A leucine near the end of a helix sits at the heart of this site on bacterial DNA N-6-adenine-methyltransferase (Dam), with hydrophobic loop residues on either side.

Target sequence: MASIAPPAHTRNAETTDSWITPPGIINDLGPFDLDPCACEPQPWACAKRQYTESDNGLLLPWDGFVWCNPPYGKLMTHWLNRMALHSNGIALVFARTETRSFFADVWPFASSLLFIKGRLTFYRPDGSKPKEGHNSGGPSVLIGYGDEAERRLANSSIAGQLIKTIRKTN

Starting minibinder, 64 residues: DAESEFRELLELLKALIKVVPVKDSKNFLKNFVRLLKSHGASESQIKEAMKELEEAKKEAEKKK

Co-folded model of the target and the binder:
Amino acid sequence: MASIAPPAHTRNAETTDSWITPPGIINDLGPFDLDPCACEPQPWACAKRQYTESDNGLLLPWDGFVWCNPPYGKLMTHWLNRMALHSNGIALVFARTETRSFFADVWPFASSLLFIKGRLTFYRPDGSKPKEGHNSGGPSVLIGYGDEAERRLANSSIAGQLIKTIRKTN
Amino acid sequence: DAESEFRELLELLKALIKVVPVKDSKNFLKNFVRLLKSHGASESQIKEAMKELEEAKKEAEKKK
């Protein structure tokens, strides 16, 4: 029987939910007003204001243009629900486009999606970059919620394919 | 399963209405129905959810 390494997109639940957004993405799409699920620690601010994981930012007031790199796993659907309800921000997730969550939380609400070319290499909480050849466990997509997000994704220099959505109504 | 998912989502939405600014409540309610539908809620579940959300909204507004 052949031995295979675990798939790269499989992460340890407790440690992998804290991976840091590459600063180039924030610099390209910013400025953001709120990052409601910032890691503890986080080596650079992704927005003007932050709620950390210990703050439980999911249930705190949101105002302004939001950046959200939600924790991977079961809780991600709740964060995407909040992003859709807020309708003014950008989320970064893996491009699991066929999943129930994508059909419930993303496709019906996104104004546009930017599918990133290649695989992102997320930074560690101390700001260090993983060893070359290690990348995210899967392809990444930027989900735009609302008109401003659509504009920012359309004007982005991030290499990828932009897709606009046609929303179903009632 | 589907019933527990609906209840979990509804409890989240009831908590969120309490922190959404009054000026944004109308838009929240519009997106709230769309979100329940996208998660497979029936029309009767949506009616139930609207009642519970209105009660939660009233409770959040009761300050004097």

The structures and effects on binding described here are computed, so take them as plausible estimates rather than measurements.

The central leucine is target L85. At the start, binder helix 1 reaches from it to target H78, R82 and the L58–P61 loop, while helix 2 covers L85, A104, P108 and F109. Each variant edits the incumbent, the best binder so far.

What does F32->M do in helix 2?

Result: The predicted effect is positive, and the variant becomes the incumbent. Both side chains only graze target L85, but binder N31 gains a hydrogen bond to the L85 backbone. Flexible methionine may let the helix settle more comfortably.

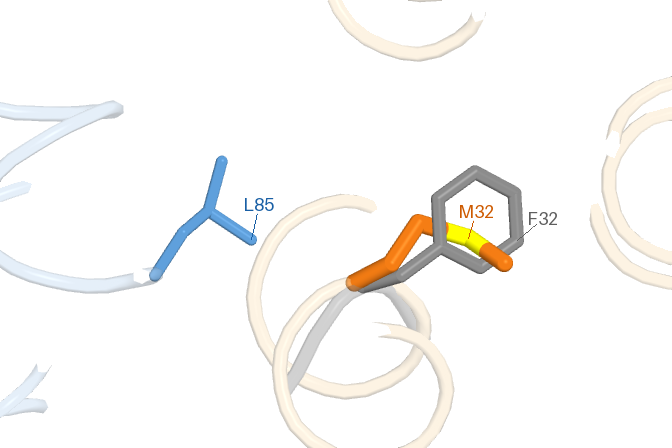
F32->M beside target L85, with the old side chain gray, the new one orange and the target blue. The close-ups each come from a single predicted structure, whose polar contacts are dashed; the description keeps to bonds found in a majority of the models.

How does L12->F/L16->V/N31->R fare?

Result: This is a predicted gain, and all three edits carry forward. In helix 1, F12 keeps leucine's contacts with target L58 and H78 and adds L59, N81 and R82, while V16 retains R82 but gives up L59. R31 preserves the backbone hydrogen bond and also reaches target S87. Elsewhere, binder A15 and V19 meet L59, binder F28 meets H86, and binder L13 eases off L85. The ring's broader coverage is a plausible cause, though no edit is tested alone.

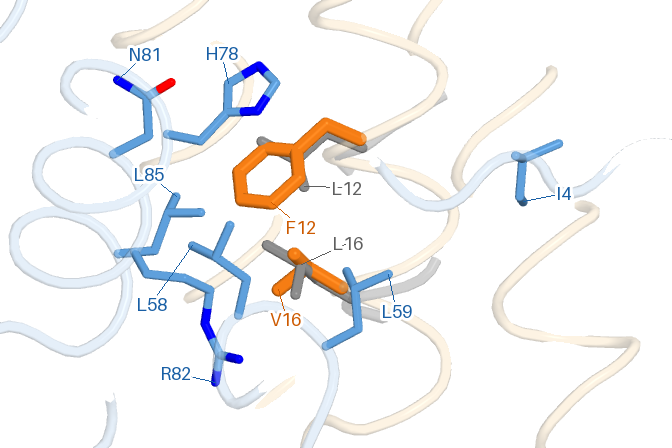
L12->F and L16->V among target L58, L59, H78, N81 and R82.

What follows from F28->V/S38->T?

Result: The pair is predicted to improve binding and joins the incumbent. V28 largely loses the ring's contacts with target L85 and H86. T38 keeps serine's hydrogen bond to the target A104 backbone and now also rests against P108 and F109. Threonine's extra methyl group may suit that nonpolar patch, but either edit could be responsible.

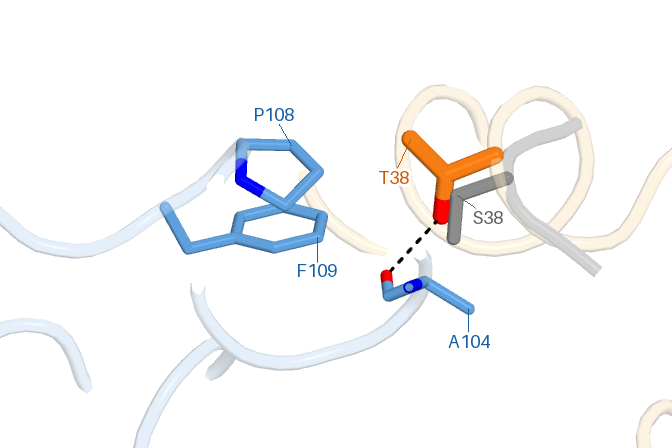
S38->T with target A104, P108 and F109.

What happens with L13->E/V16->G in helix 1?

Result: The predicted loss is large, and the incumbent stays. Beforehand, L13 brushes target L85 and V16 lies against R82. The variant cannot be placed reliably, so its contacts are unknown. Glycine removes a side chain and tends to destabilize helices, while glutamate puts charge in a hydrophobic position; either could matter.

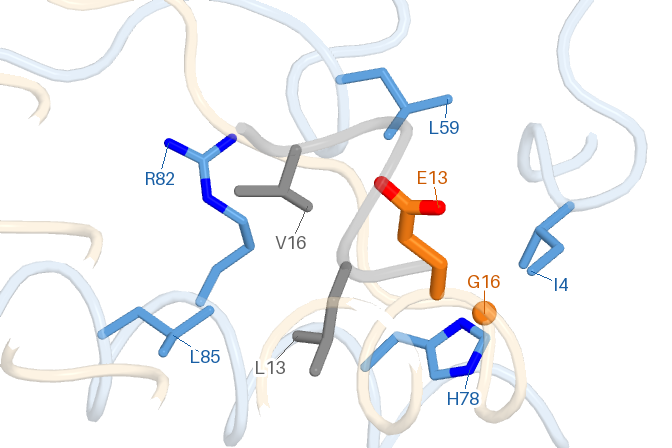
L13->E/V16->G laid onto the earlier design's pose, near target L59, R82 and L85.

How about E11->Y/F12->Y/R31->K?

Result: These edits are predicted to be harmful and are dropped. Position 11 makes no lasting contact either way. Y12 occupies much the same patch as F12, trading target R82 for N81 and hydrogen bonding to the H78 backbone. K31 exchanges the bond to the target L85 backbone for one to S87. New hydrogen bonds do not ensure a gain, and the cause remains unresolved.

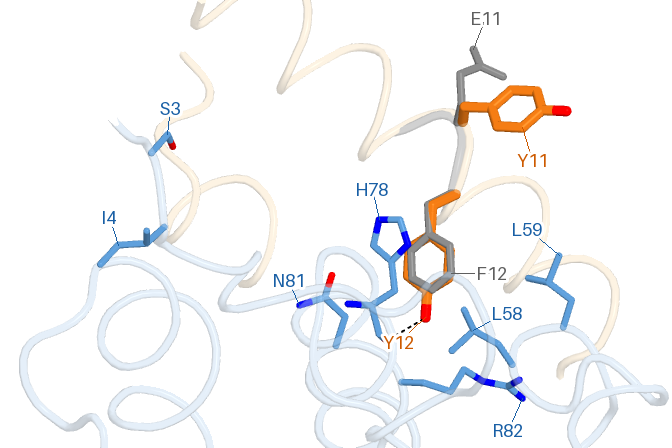
E11->Y and F12->Y with target L58, L59, H78, N81 and R82.

What is the effect of L13->I?

Result: Predicted binding is about the same, so L13 stays. Both hydrophobic isomers only skim target L85, leaving little at the interface to distinguish them.

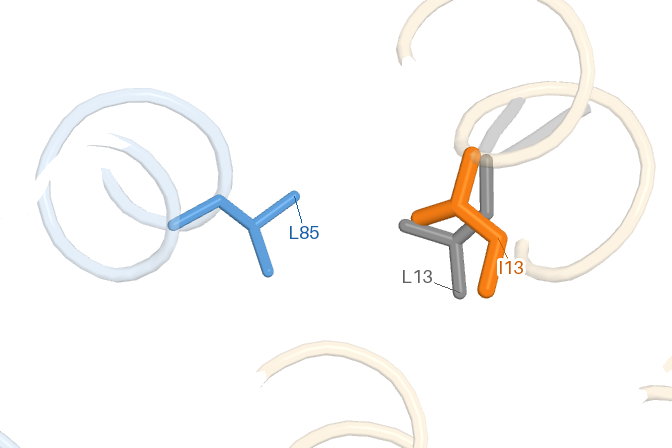
L13->I next to target L85.

What does K23->R do in helix 2?

Result: The edit is predicted to be harmless but is not adopted. Either positive side chain forms a salt bridge with D63 in a target loop, so the two appear interchangeable.

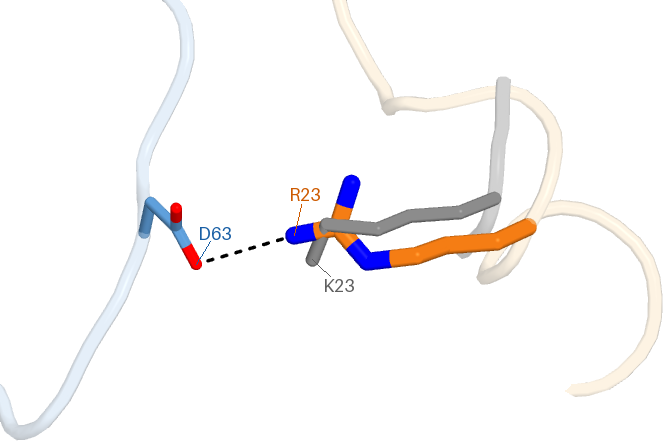
K23->R opposite target D63.

How does F12->M/R34->N compare with the incumbent?

Result: It is predicted to impair binding and is set aside. M12 touches only target N81, abandoning L58, L59, H78 and R82. N34 stays against target F109 but loses arginine's hydrogen bond to the P108 backbone. Methionine may be too narrow to replace the ring, although both edits remove contacts.

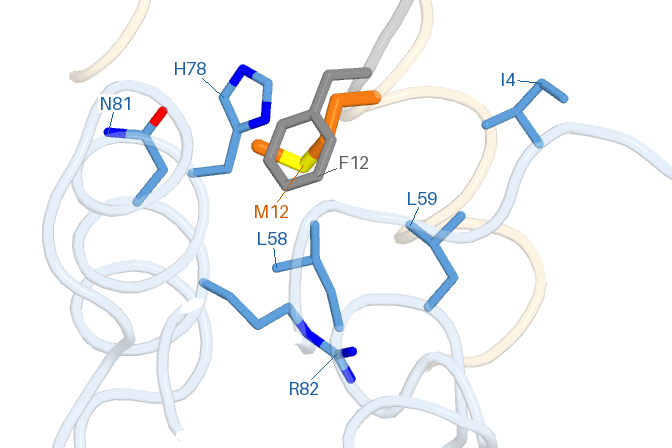
F12->M amid target L58, L59, H78, N81 and R82.

What comes of V28->T/T38->A?

Result: The predicted effect is neutral, leaving the incumbent in place. Position 28 remains at the fringe of target L85. A38 still touches target A104 but loses the hydrogen bond and the P108 and F109 contacts. Those interactions may therefore be dispensable, unless T28 compensates.

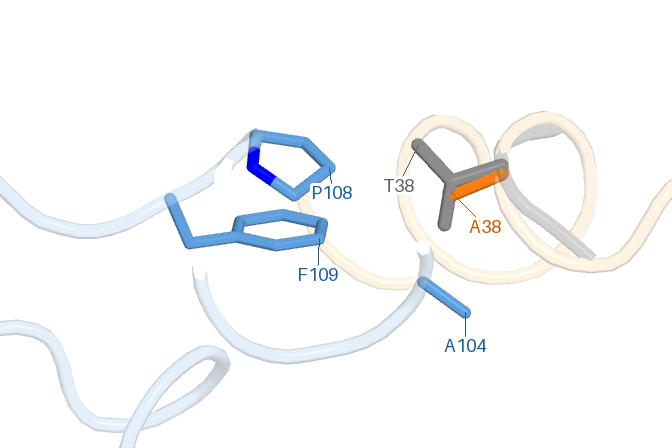
T38->A beside target A104, P108 and F109.

Where does V19->T/R34->I lead?

Result: Little change is predicted, and neither edit is kept. T19, similar in shape to valine, holds target L60 and P61 but releases L59. I34 meets target F109 without bonding to P108, and binder T38 slips off F109. These losses seem tolerable.

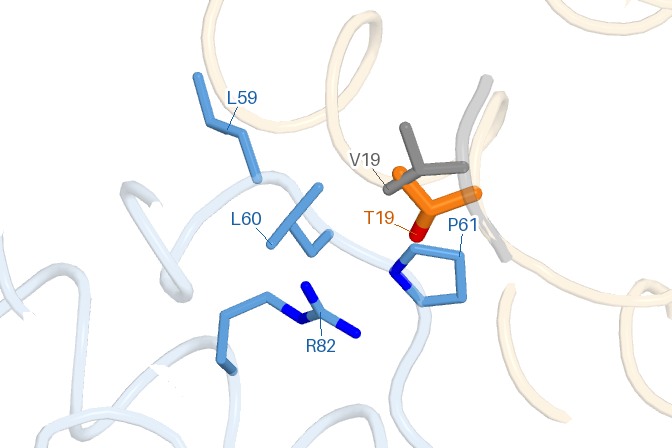
V19->T with target L59, L60, P61 and R82.

What about E8->R/E11->Q/V19->F?

Result: The predicted effect is negative, so the incumbent stands. R8 loses a faint contact with target H78, and position 11 remains disengaged. F19 meets target L59, L60 and P61, just as valine does. Binder R31 gains a hydrogen bond to the target A84 backbone, while binder T38 loses F109. The bulky ring might shift the binder, but the contacts give no clear explanation.

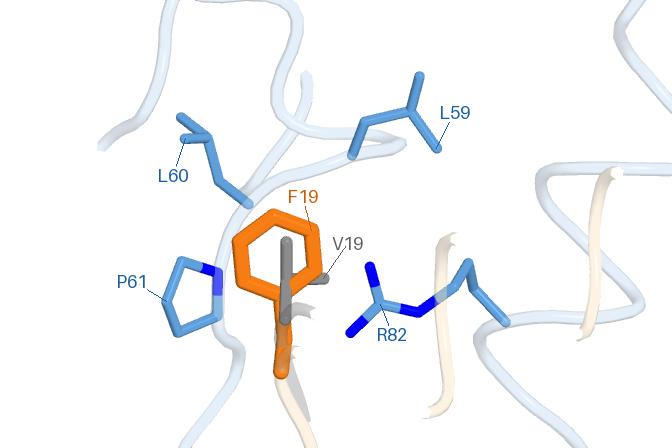
V19->F near target L59, L60, P61 and R82.

How does E8->Y/L9->P/V28->I turn out?

Result: It brings a predicted loss and is discarded. Y8 and I28 make closer contact than their predecessors with target H78 and L85, respectively, while P9 loses leucine's light touch on N81. Proline lacks the backbone hydrogen bond donor a helix needs, so distortion of helix 1 is a reasonable suspicion.

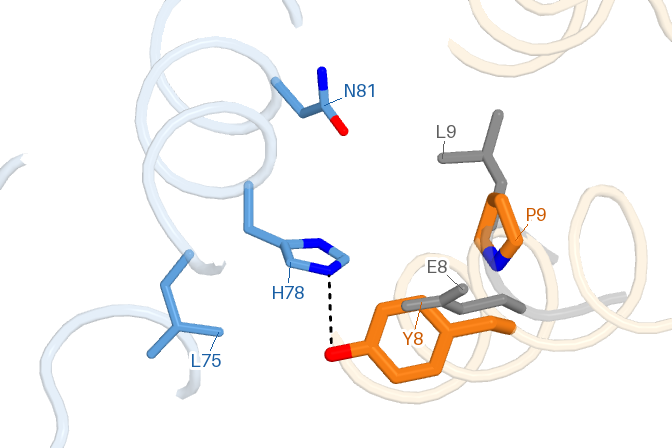
E8->Y and L9->P with target L75, H78 and N81.

What does E8->R do alone?

Result: The charge reversal is predicted to be harmless, though it is not retained. Losing the glancing contact with target H78 seems to cost little. This points toward V19->F in the earlier variant containing R8, without ruling out E11->Q or a combined effect.

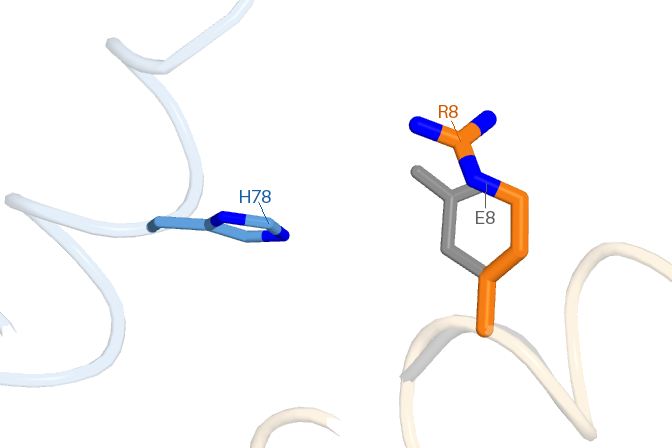
E8->R near target H78.

And R34->L?

Result: Predicted binding holds roughly level, and R34 stays. Leucine keeps contact with target F109 but cannot hydrogen bond to P108, and binder T38 loses F109. The bond thus appears optional, which makes F12->M the likelier cause of the loss with F12->M/R34->N.

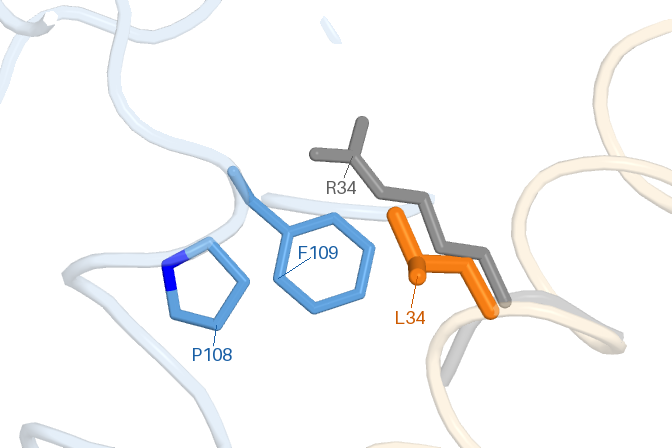
R34->L beside target P108 and F109.

What is the outcome of D1->S/V28->T/R34->K?

Result: Neither gain nor loss is predicted, and the incumbent remains. Position 1, at the binder's tip, has no stable target contact, and position 28 still grazes target L85. K34 keeps the P108 hydrogen bond and lies against P108 and F109, but approaches the positive charge of target R167. Binder T38 again loses F109. These shifts may be minor or may cancel.

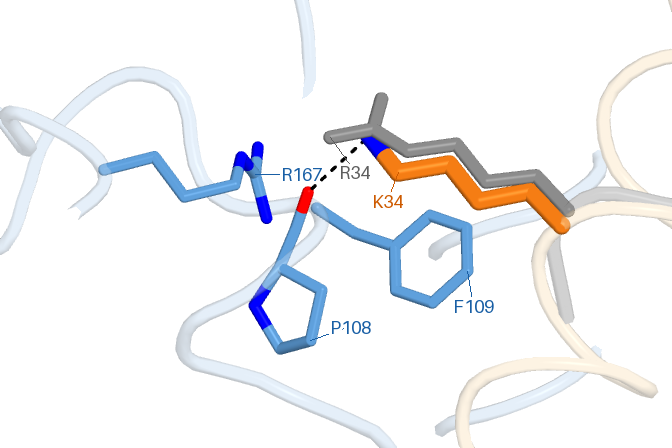
R34->K with target P108, F109 and R167.

How does the binder respond to E11->D/R31->Q/R34->G?

Result: The combination is predicted to impair binding and is not kept. Position 11 still has no steady partner. Q31 loses the hydrogen bond to target L85 and only skims A84, L85 and S87. G34 loses the P108 bond and most contact with F109. A looser hold by helix 2, perhaps compounded by glycine's flexibility, could explain this.

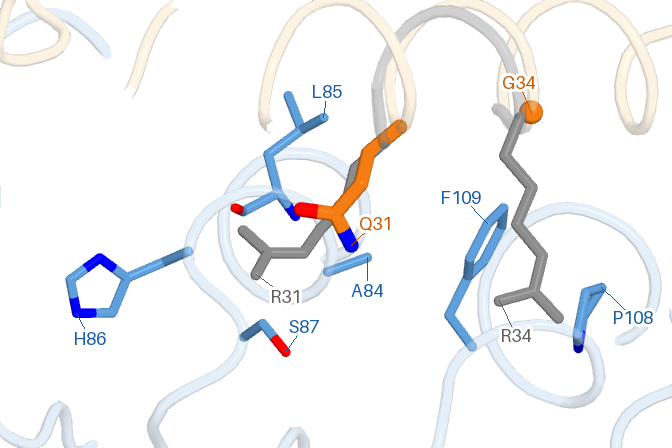
R31->Q and R34->G with target A84, L85, S87, P108 and F109.

The best design overall carries L12->F/L16->V/F28->V/N31->R/F32->M/S38->T. It shows a large predicted gain over the start, with a confidently modelled interface.

Final sequence: DAESEFRELLEFLKAVIKVVPVKDSKNVLKRMVRLLKTHGASESQIKEAMKELEEAKKEAEKKK

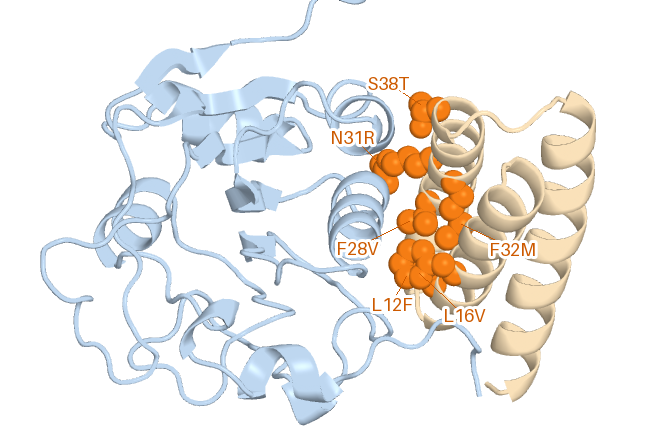
The whole final complex, with the target pale blue, the binder pale orange and side chains that differ from the start as orange spheres.

On binder helix 1, the predictions favor phenylalanine at 12, spanning target L58, L59, H78 and R82. Compact side chains accompany it: valine at 16 against R82, and valine or threonine at 19 against L60 and P61.

On helix 2, they favor hydrophobic M32 and L35 around target L85, with R31 bonding to its backbone. Position 34 accepts charged or aliphatic side chains that reach target F109, and small residues serve at 28 and 38. Binder E5, K23 and H39 supply polar links to target R100, D63 and D105, respectively, although E5, H39 and L35 are never varied.

The predictions argue against glycine or proline within these helices, charge at 13, a bulky ring at 19, and replacing F12 or R31. Each of these cautions is an inference from variants carrying several edits.